User: The target is the multifunctional nucleotidyltransferase/glutamate rich protein GrpB/ribosomal protein alanine acetyltransferase from Legionellaceae, possibly just one domain of it.
Target sequence: MNSNNDDFKIETQRLVLRPFNFEDLDAFSLICSDPKVMRFIGDGQPLDKETVRERMESWITSYEEQGFGLLALTLKENGKFLGFCGLMPQVVDGESYIELGYRLDSAFWGQGIASEAAKAVRDFAFKQLGLTHLISIIQVDNLASKKVAQNIGMDHLKRTHFKDVLVDVYFMKPNIFLDKNDNN
Starting binder, a nanobody numbered straight along the chain: EVQLVESGGGTVQPGGSLRLSCEVSGTISSIGPMGWDRQAPGKQRELVATIFDTGSTIYADSVKGRFAISRDKDKNTVYLEMNNLKPEDTAVYYCDVVGRRARTGSLLSSWGQGTQVTVSS

Here is the predicted structure of the unmutated complex.
């Protein structure tokens, strides 16, 4: 049943993405307590540690059941926890999608890390999971996140409300990426 | 090998209508989403509409309510009904498909050479 499963990970030049584990709680709680990180997430408020723990437990369980999900994002060099990048089911305007999303410690902004992680998750979603499309749901004033979506090849699809917040939805199919990377 | 052949483009006056079609052929075992992108002179290529194998559809805000995408699963053909056309709809329209290769089952993505749509007097 699980005898062939080793620890799953995605590696990039600088990063390792792996399933969350409970040892991540303290580092992740610190990131989610930072108002700069949280201002464009949900209602814009930092999260307390109990809320973070509950969400992280849910994400760990979901990953084990589905075989994909939000992944802990770490530096390859020393294993430092940076945040997350991964895939989450979402319903937008009554339609089901898989969202590519990320959240990064503010100390690591401006270094291309979010784009590097998102490209790797995009590639995993298309090449390994066989997904046929992805979205990102981004609050309208979150210009940095929109740049990441554009950097990985997403197009602006529409502006709508999502969980009572005005957002821009970005969308991609693998056609742009697969042709550029020789998918024969 | 997969080929996509677009047709139905042309010149029309503002307020007019056109119907684009695109037939997908070749060694593709299953077809997922099909759709249309466009590129106007001096502009970036943009999404227009996508139809999924479930029948669900999505549209760019700029065309919602004026364009309708549909597909004929038996003929592997996707259509774009374009109504109330405006000069800003002038572009080369590209058909695209995501599916799987017949031999390997691996993900396949392709698009056509495009068909010109011009909205002018």
């Amino acid at each position: 049943m699980n005898s062939n499963n080793d620890d799953f990970k995605i590696e990039t030049q600088r990063l390792v993405l792996r399933p969350f584990n409970f040892e991540d709680l303290d580092a992740f709680s610190l990131i989610c307590s930072d108002p700069k990180v949280m201002r464009f997430i949900g209602d814009g408020q930092p999260l307390d540690k109990e809320t973070v723990r509950e969400r992280m437990e849910s994400w760990i369980t979901s990953y084990e059941e589905q075989g994909f999900g939000l992944l802990a994002l770490t530096l390859k060099e020393n294993g430092k926890f940076l945040g997350f990048c991964g895939l989450m089911p979402q319903v937008v305007d009554g339609e089901s999608y898989i969202e590519l999303g990320y959240r990064l410690d503010s100390a690591f902004w401006g270094q291309g890390i979010a784009s590097e992680a998102a490209k790797a998750v995009r590639d995993f979603a298309f090449k390994q999971l066989g997904l046929t499309h992805l979205i990102s749901i981004i609050q309208v004033d979150n210009l940095a996140s929109k740049k990441v979506a554009q950097n990985i090849g997403m197009d602006h699809l529409k502006r709508t409300h999502f969980k009572d917040v005005l957002v821009d939805v970005y969308f991609m199919k693998p056609n742009i990426f697969l042709d550029k990377n020789d998918n024969n | 090998e997969v080929q996509l052949v677009e047709s139905g483009g042309g010149t029309v006056q503002p307020g007019g209508s056109l119907r684009l079609s695109c037939e997908v052929s070749g060694t593709i075992s299953s077809i997922g989403p099909m759709g249309w992108d466009r590129q106007a002179p001096g502009k970036q290529r943009e999404l227009v509409a996508t139809i999924f194998d479930t029948g669900s559809t999505i549209y760019a805000d700029s065309v919602k309510g004026r364009f309708a995408i549909s597909r004929d699963k038996d003929k592997n053909t996707v259509y774009l009904e374009m109504n109330n056309l405006k000069p800003e709809d002038t572009a080369v329209y590209y058909c695209d498909v995501v599916g799987r290769r017949a031999r390997t089952g691996s993900l396949l993505s392709s698009w056509g050479q495009g068909t010109q749509v011009t909205v002018s007097s």
Structures and binding effects alike are computed rather than measured, and either could be mistaken.
Trial 1 makes two replacements in CDR2, F52Y/Y59K. F52 packs against the target's H133 and F171, while Y59 only grazes L157. What does the pair do?

Model: It is expected to reduce affinity, ranking far worse than the starting design, which stays the current lead. The model finds no placement it can trust for the double variant, so there are no new contacts to read. One plausible reason is that Y52 brings a polar hydroxyl to a spot where F52 rests on aromatic F171. Y59K came along too, so the blame can't be divided.

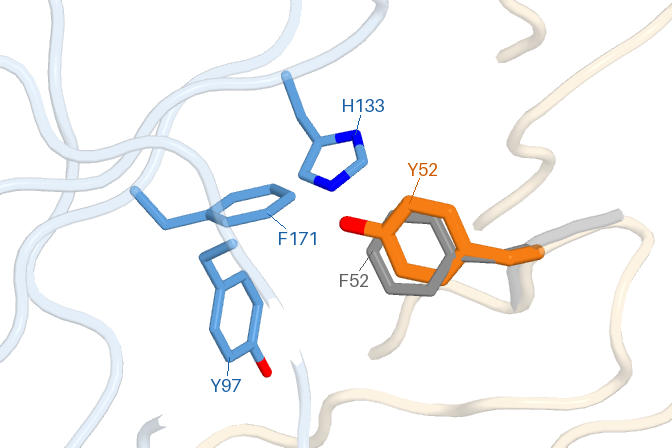
Close-up of F52Y laid onto the earlier design's pose, with the old side chain gray, the new one orange and the target's Y97, H133 and F171 blue. Throughout, dashed lines are the polar contacts of just the one model drawn; the discussion ignores those that don't recur across predictions.

User: Trial 2 is S56H, also in CDR2. S56 is a small residue that hydrogen-bonds to the target's E95. How does histidine compare?

Model: S56H ranks better and is expected to enhance affinity, so it is carried forward in the new current lead. H56 lies against E95 and forms a hydrogen bond with Y97. Histidine is larger than serine and still polar, which probably lets it engage both target residues at once.

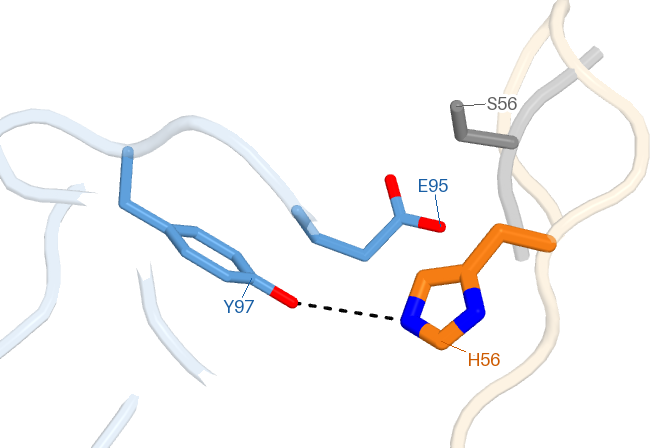
Close-up of S56H beside the target's E95 and Y97.

User: Trial 3 is G32D in CDR1, on the lead with H56. G32 has no side chain and no steady contact with the target. Does an acidic group there matter?

Model: Hardly: the variant ranks about level with the current lead, which stays as it is. D32 makes only a marginal touch on the target's T132, and its neighbor P33 loses its own packing on T132. L47, in the framework, picks up a contact with F171. Such small gains and losses may roughly cancel.

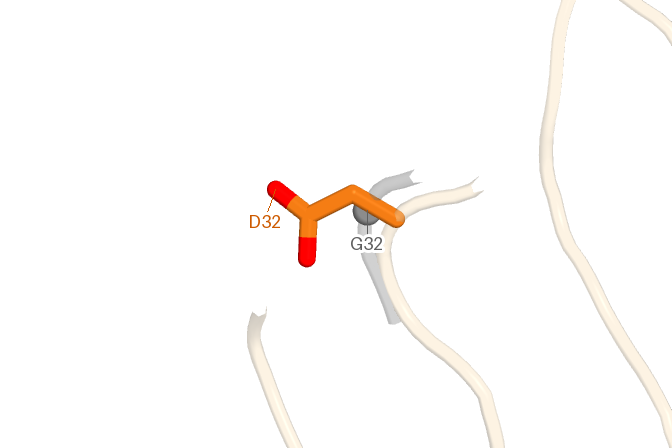
Close-up of G32D, where no target residue is near enough to be drawn.

User: Trial 4 is R101G in CDR3. R101 lightly brushes N183 and N184, near the end of the target chain. What if that side chain goes?

Model: R101G ranks worse and is expected to reduce affinity, so R101 stays. G101 makes no lasting contact with the target, though L47 again reaches F171. Glycine gives up arginine's charge and its hydrogen-bonding ability, a likely cost beside polar asparagines. Still, the contact lost is so slight that it may not be the full explanation.

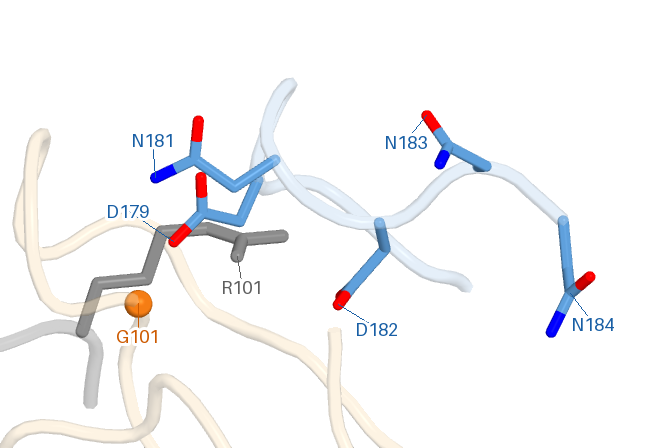
Close-up of R101G near the target's D179, N181, D182, N183 and N184.

User: Trial 5 keeps a sizeable side chain at the same place: R101L. The residue replaced is again the arginine grazing N183 and N184. Is bulk enough?

Model: Apparently not. R101L is expected to reduce affinity and ranks far worse than the current lead, which is unchanged. The model can't place this variant with confidence, so its contacts are unknown. Like glycine, leucine lacks arginine's charge; it also sets a greasy group near a stretch of the target rich in asparagine and aspartate, which probably suits it poorly.

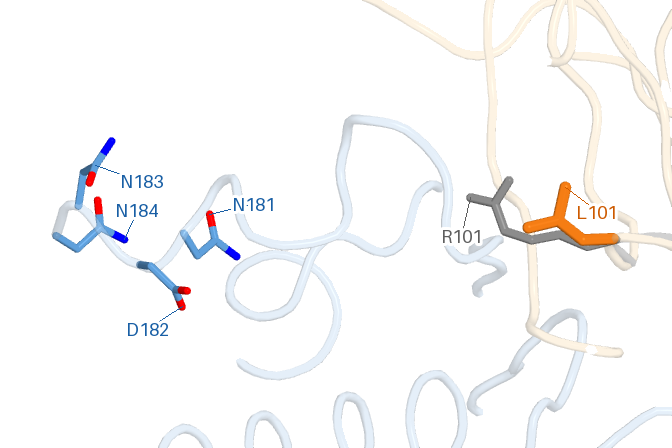
Close-up of R101L near the target's N181, D182, N183 and N184.

User: Trial 6 is D96E in CDR3. D96 forms a salt bridge with the target's K173. Glutamate has the same charge on a slightly longer side chain. Does it serve as well?

Model: The predictions say no: D96E ranks far worse, with a large expected loss of affinity, and D96 is retained. No reliable pose emerges, so it can't be said whether E96 still reaches K173. Since the charge is the same, the extra length is the likelier problem.

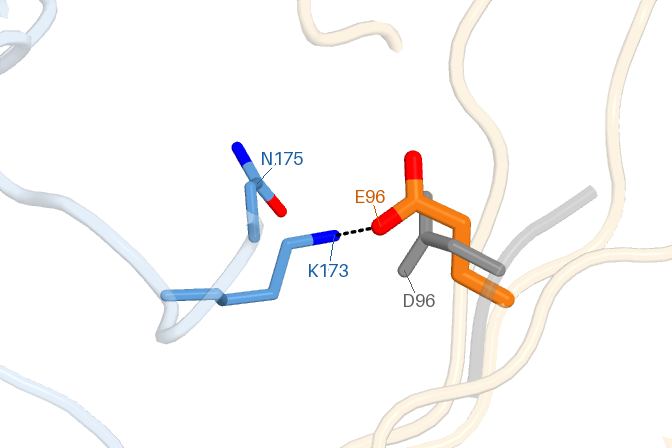
Close-up of D96E near the target's K173 and N175.

User: Trial 7 joins two replacements, P33L/S109A. P33, in CDR1, packs against T132 and K173; S109, in CDR3, sits against P174. What does the pair do to the current lead?

Model: P33L/S109A ranks better and is expected to enhance affinity. Both replacements are carried forward, alongside H56. L33 keeps T132 and K173 and adds H133, while A109 rests on N175 instead of P174. Around K173, the binder's T50 loses a hydrogen bond but D37 gains a salt bridge. Leucine's flexible, greasy side chain may explain the wider contact in CDR1, but the two replacements were never separated, so neither can claim the gain.

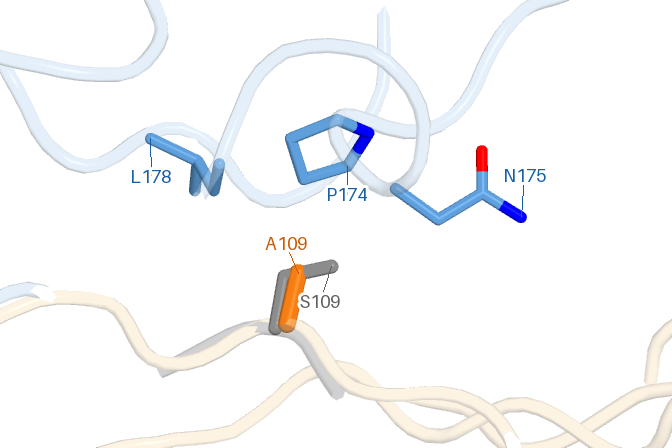
Close-up of S109A near the target's P174, N175 and L178.

User: Trial 8 is A109R. In the current lead, A109 is a small residue resting on the target's N175. Can a long, charged side chain do more there?

Model: It makes more contacts without a predicted benefit: A109R ranks about the same, and the lead keeps A109. R109 packs against K173 and P174 and hydrogen-bonds to the backbone of P174. It also brings a positive charge close to positively charged K173, and that repulsion may offset the gains. The binding pose shifts as well, and L33 loses H133.

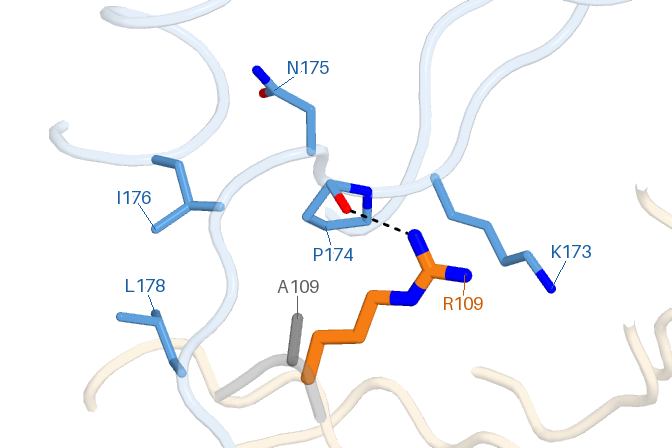
Close-up of A109R among the target's K173, P174, N175, I176 and L178.

User: Trial 9 is G32D again, now on a lead that carries L33 and A109. G32 still has no steady contact with the target. Does the new background change the answer?

Model: It does. This time G32D is expected to enhance affinity and ranks better, so D32 joins the current lead. D32 now packs properly against T132, and T50 recovers its hydrogen bond to K173. A polar side chain beside a polar threonine is reasonable chemistry, but the same replacement made little difference in trial 3. Its value seems to depend on the surrounding residues.

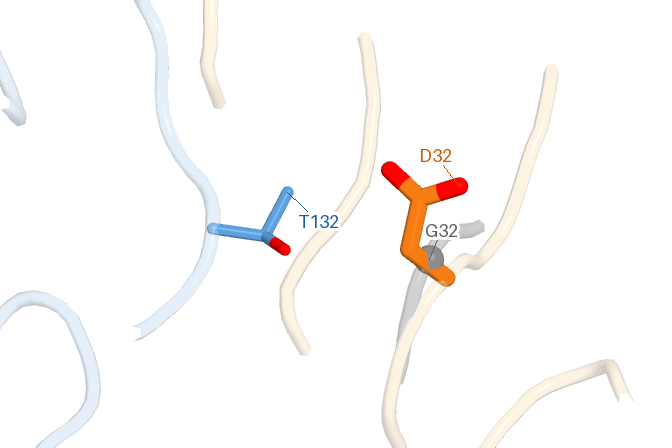
Close-up of G32D beside the target's T132.

User: Trial 10 is R100S/S110V, both in CDR3. R100's side chain hydrogen-bonds to the backbone of the target's G130, and S110 has no steady contact. What follows?

Model: The pair ranks worse than the current lead and is expected to reduce affinity, so neither replacement is kept. S100 loses the link to G130 and makes no steady contact, while V110 just reaches I176. Elsewhere, D61 gains a hydrogen bond to H156. Serine is probably too short to replace arginine's reach, although V110 may share responsibility.

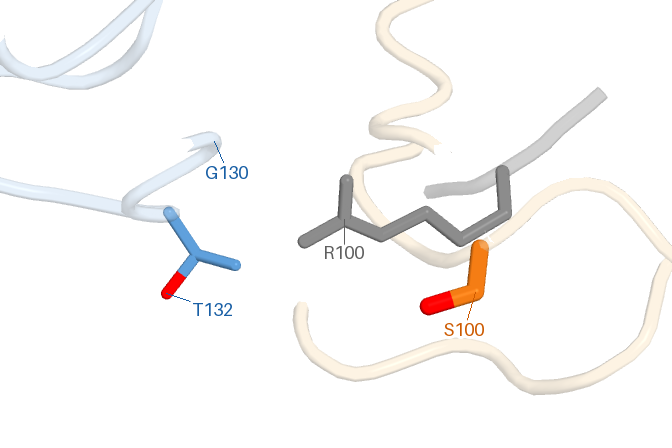
Close-up of R100S near the target's G130 and T132.

User: Trial 11 is F52A/V98H. F52, in CDR2, packs on H133 and F171; V98, in CDR3, packs on T132, K173 and P174. How does the lead take both?

Model: Badly, according to the model. F52A/V98H ranks far worse, with affinity expected to fall, and the lead stands. The pose can't be trusted, so there are no new contacts to describe. Alanine removes the aromatic ring from position 52, and histidine puts a polar ring where V98 offered a compact, greasy surface. Either could be costly, and the trial doesn't separate them.

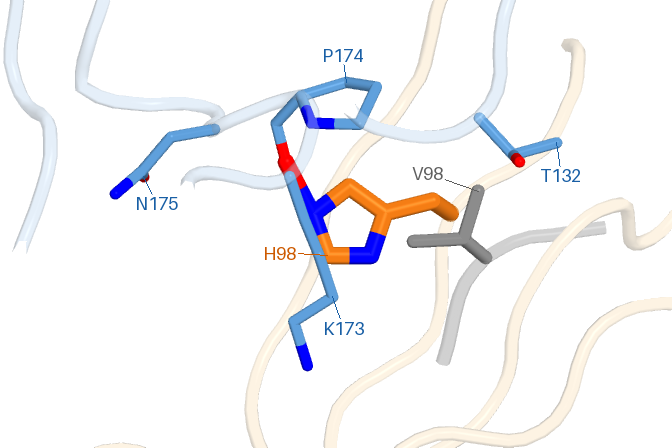
Close-up of V98H near the target's T132, K173, P174 and N175.

User: Trial 12 returns to CDR2 with H56V. H56 packs on E95 and hydrogen-bonds to Y97. Would a greasy side chain do?

Model: H56V is expected to reduce affinity; it ranks worse, and H56 remains. V56 still packs against E95, but the hydrogen bond to Y97 is gone. D61 gains one to H156, evidently without making up the difference. Valine can't hydrogen-bond through its side chain, which likely accounts for the drop.

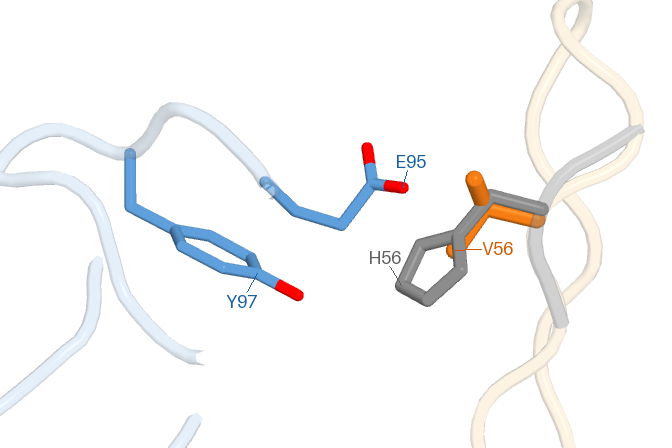
Close-up of H56V beside the target's E95 and Y97.

User: Trial 13 is D32F in CDR1. D32 packs on the target's T132. Does a large aromatic ring improve on it?

Model: No, D32F ranks worse and is expected to reduce affinity, leaving D32 in the lead. F32 still packs on T132, so the direct contact survives. D61 gains a hydrogen bond to H156, while L107 loses its packing on F126. Trading a charged group for a greasy one beside threonine may be unfavorable, but the contacts don't settle the matter.

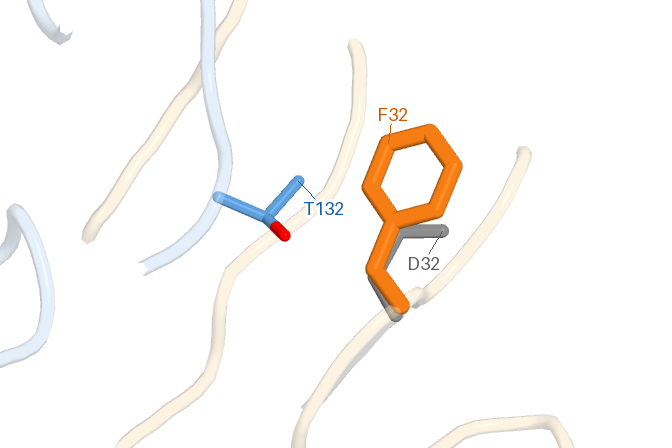
Close-up of D32F beside the target's T132.

User: Trial 14 is F52L/S110W. F52 packs on H133 and F171, and S110 has no steady contact. Leucine is greasy but not aromatic. Is that sufficient at position 52?

Model: Not in this pairing, which ranks far worse and is expected to reduce affinity. The current lead is unchanged. L52 keeps H133 but loses F171, and W110 finds no steady contact. L107 also leaves F126, and A109 swaps P174 for L178, while D37 gains a hydrogen bond to N175. The loss of ring against ring at F171 is a likely factor, but W110 could be disruptive too.

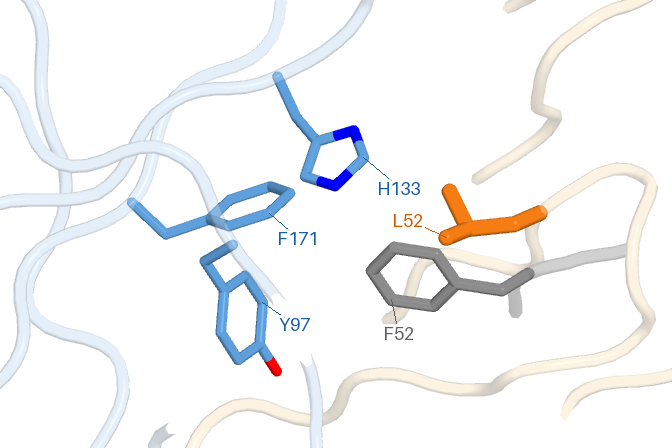
Close-up of F52L near the target's Y97, H133 and F171.

User: Trial 15 is H56M. The residue replaced is the histidine that packs on E95 and hydrogen-bonds to Y97. Can a longer, flexible side chain take over?

Model: H56M ranks worse, and its affinity is expected to be lower, so H56 is kept. M56 packs against E95 but makes no hydrogen bond to Y97, the same loss seen with valine. Greasy contact alone seems a poor substitute for histidine's polar ring.

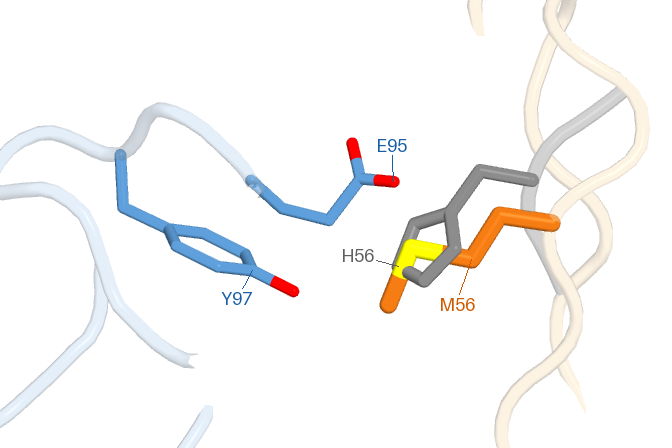
Close-up of H56M beside the target's E95 and Y97.

User: Which design is the overall best, and what does this target want from a binder?

Model: The best is the lead from trial 9, which carries G32D, P33L, S56H and S109A and ranks far better than the start.
Final binder sequence: EVQLVESGGGTVQPGGSLRLSCEVSGTISSIDLMGWDRQAPGKQRELVATIFDTGHTIYADSVKGRFAISRDKDKNTVYLEMNNLKPEDTAVYYCDVVGRRARTGSLLASWGQGTQVTVSS

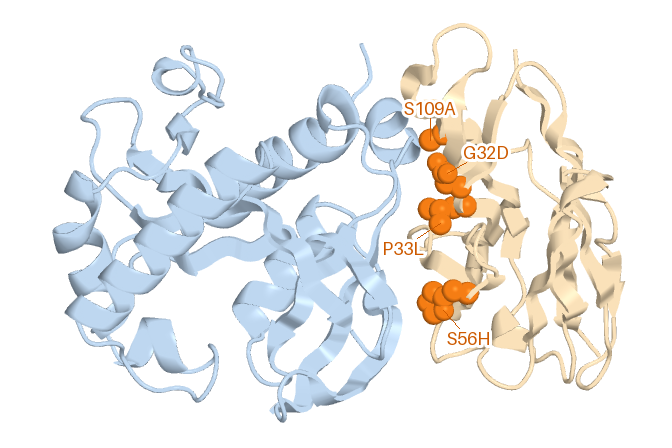
The whole final complex, with the target pale blue, the binder pale orange and the side chains that differ from the start shown as orange spheres.

The interface is modelled with moderate confidence, and its center is K173. The predictions favor an acidic residue at 96 to pair with that lysine, and aspartate over the longer glutamate. T50 adds a hydrogen bond to K173. A positive charge at 109 brings no predicted gain, so a small residue there is enough.

Around that charge lies a greasy patch. F52 packs on H133 and F171, and I58 and L47 also meet F171. Tyrosine, alanine and leucine at 52 all rank far worse, but each came with a second replacement, so the case for phenylalanine is strong rather than proven. V98 and L107 pack on P174, and W111 on I176 and F177; of these, only V98 was varied, and never alone.

At 56, the predictions favor a side chain that both packs on E95 and hydrogen-bonds to Y97. Histidine does so, and valine and methionine don't. In CDR1, leucine at 33 appears in the better designs, though it was never tested apart from S109A. Aspartate at 32 helps only in that later background, where phenylalanine ranks worse.

In CDR3, keep arginine at 101, since both glycine and leucine are predicted to cost affinity. Arginine at 100 also looks worth keeping for its bond to G130, though it was varied only alongside S110. Above all, avoid greasy replacements where a polar or charged side chain is at work, and don't assume that more contacts mean tighter predicted binding.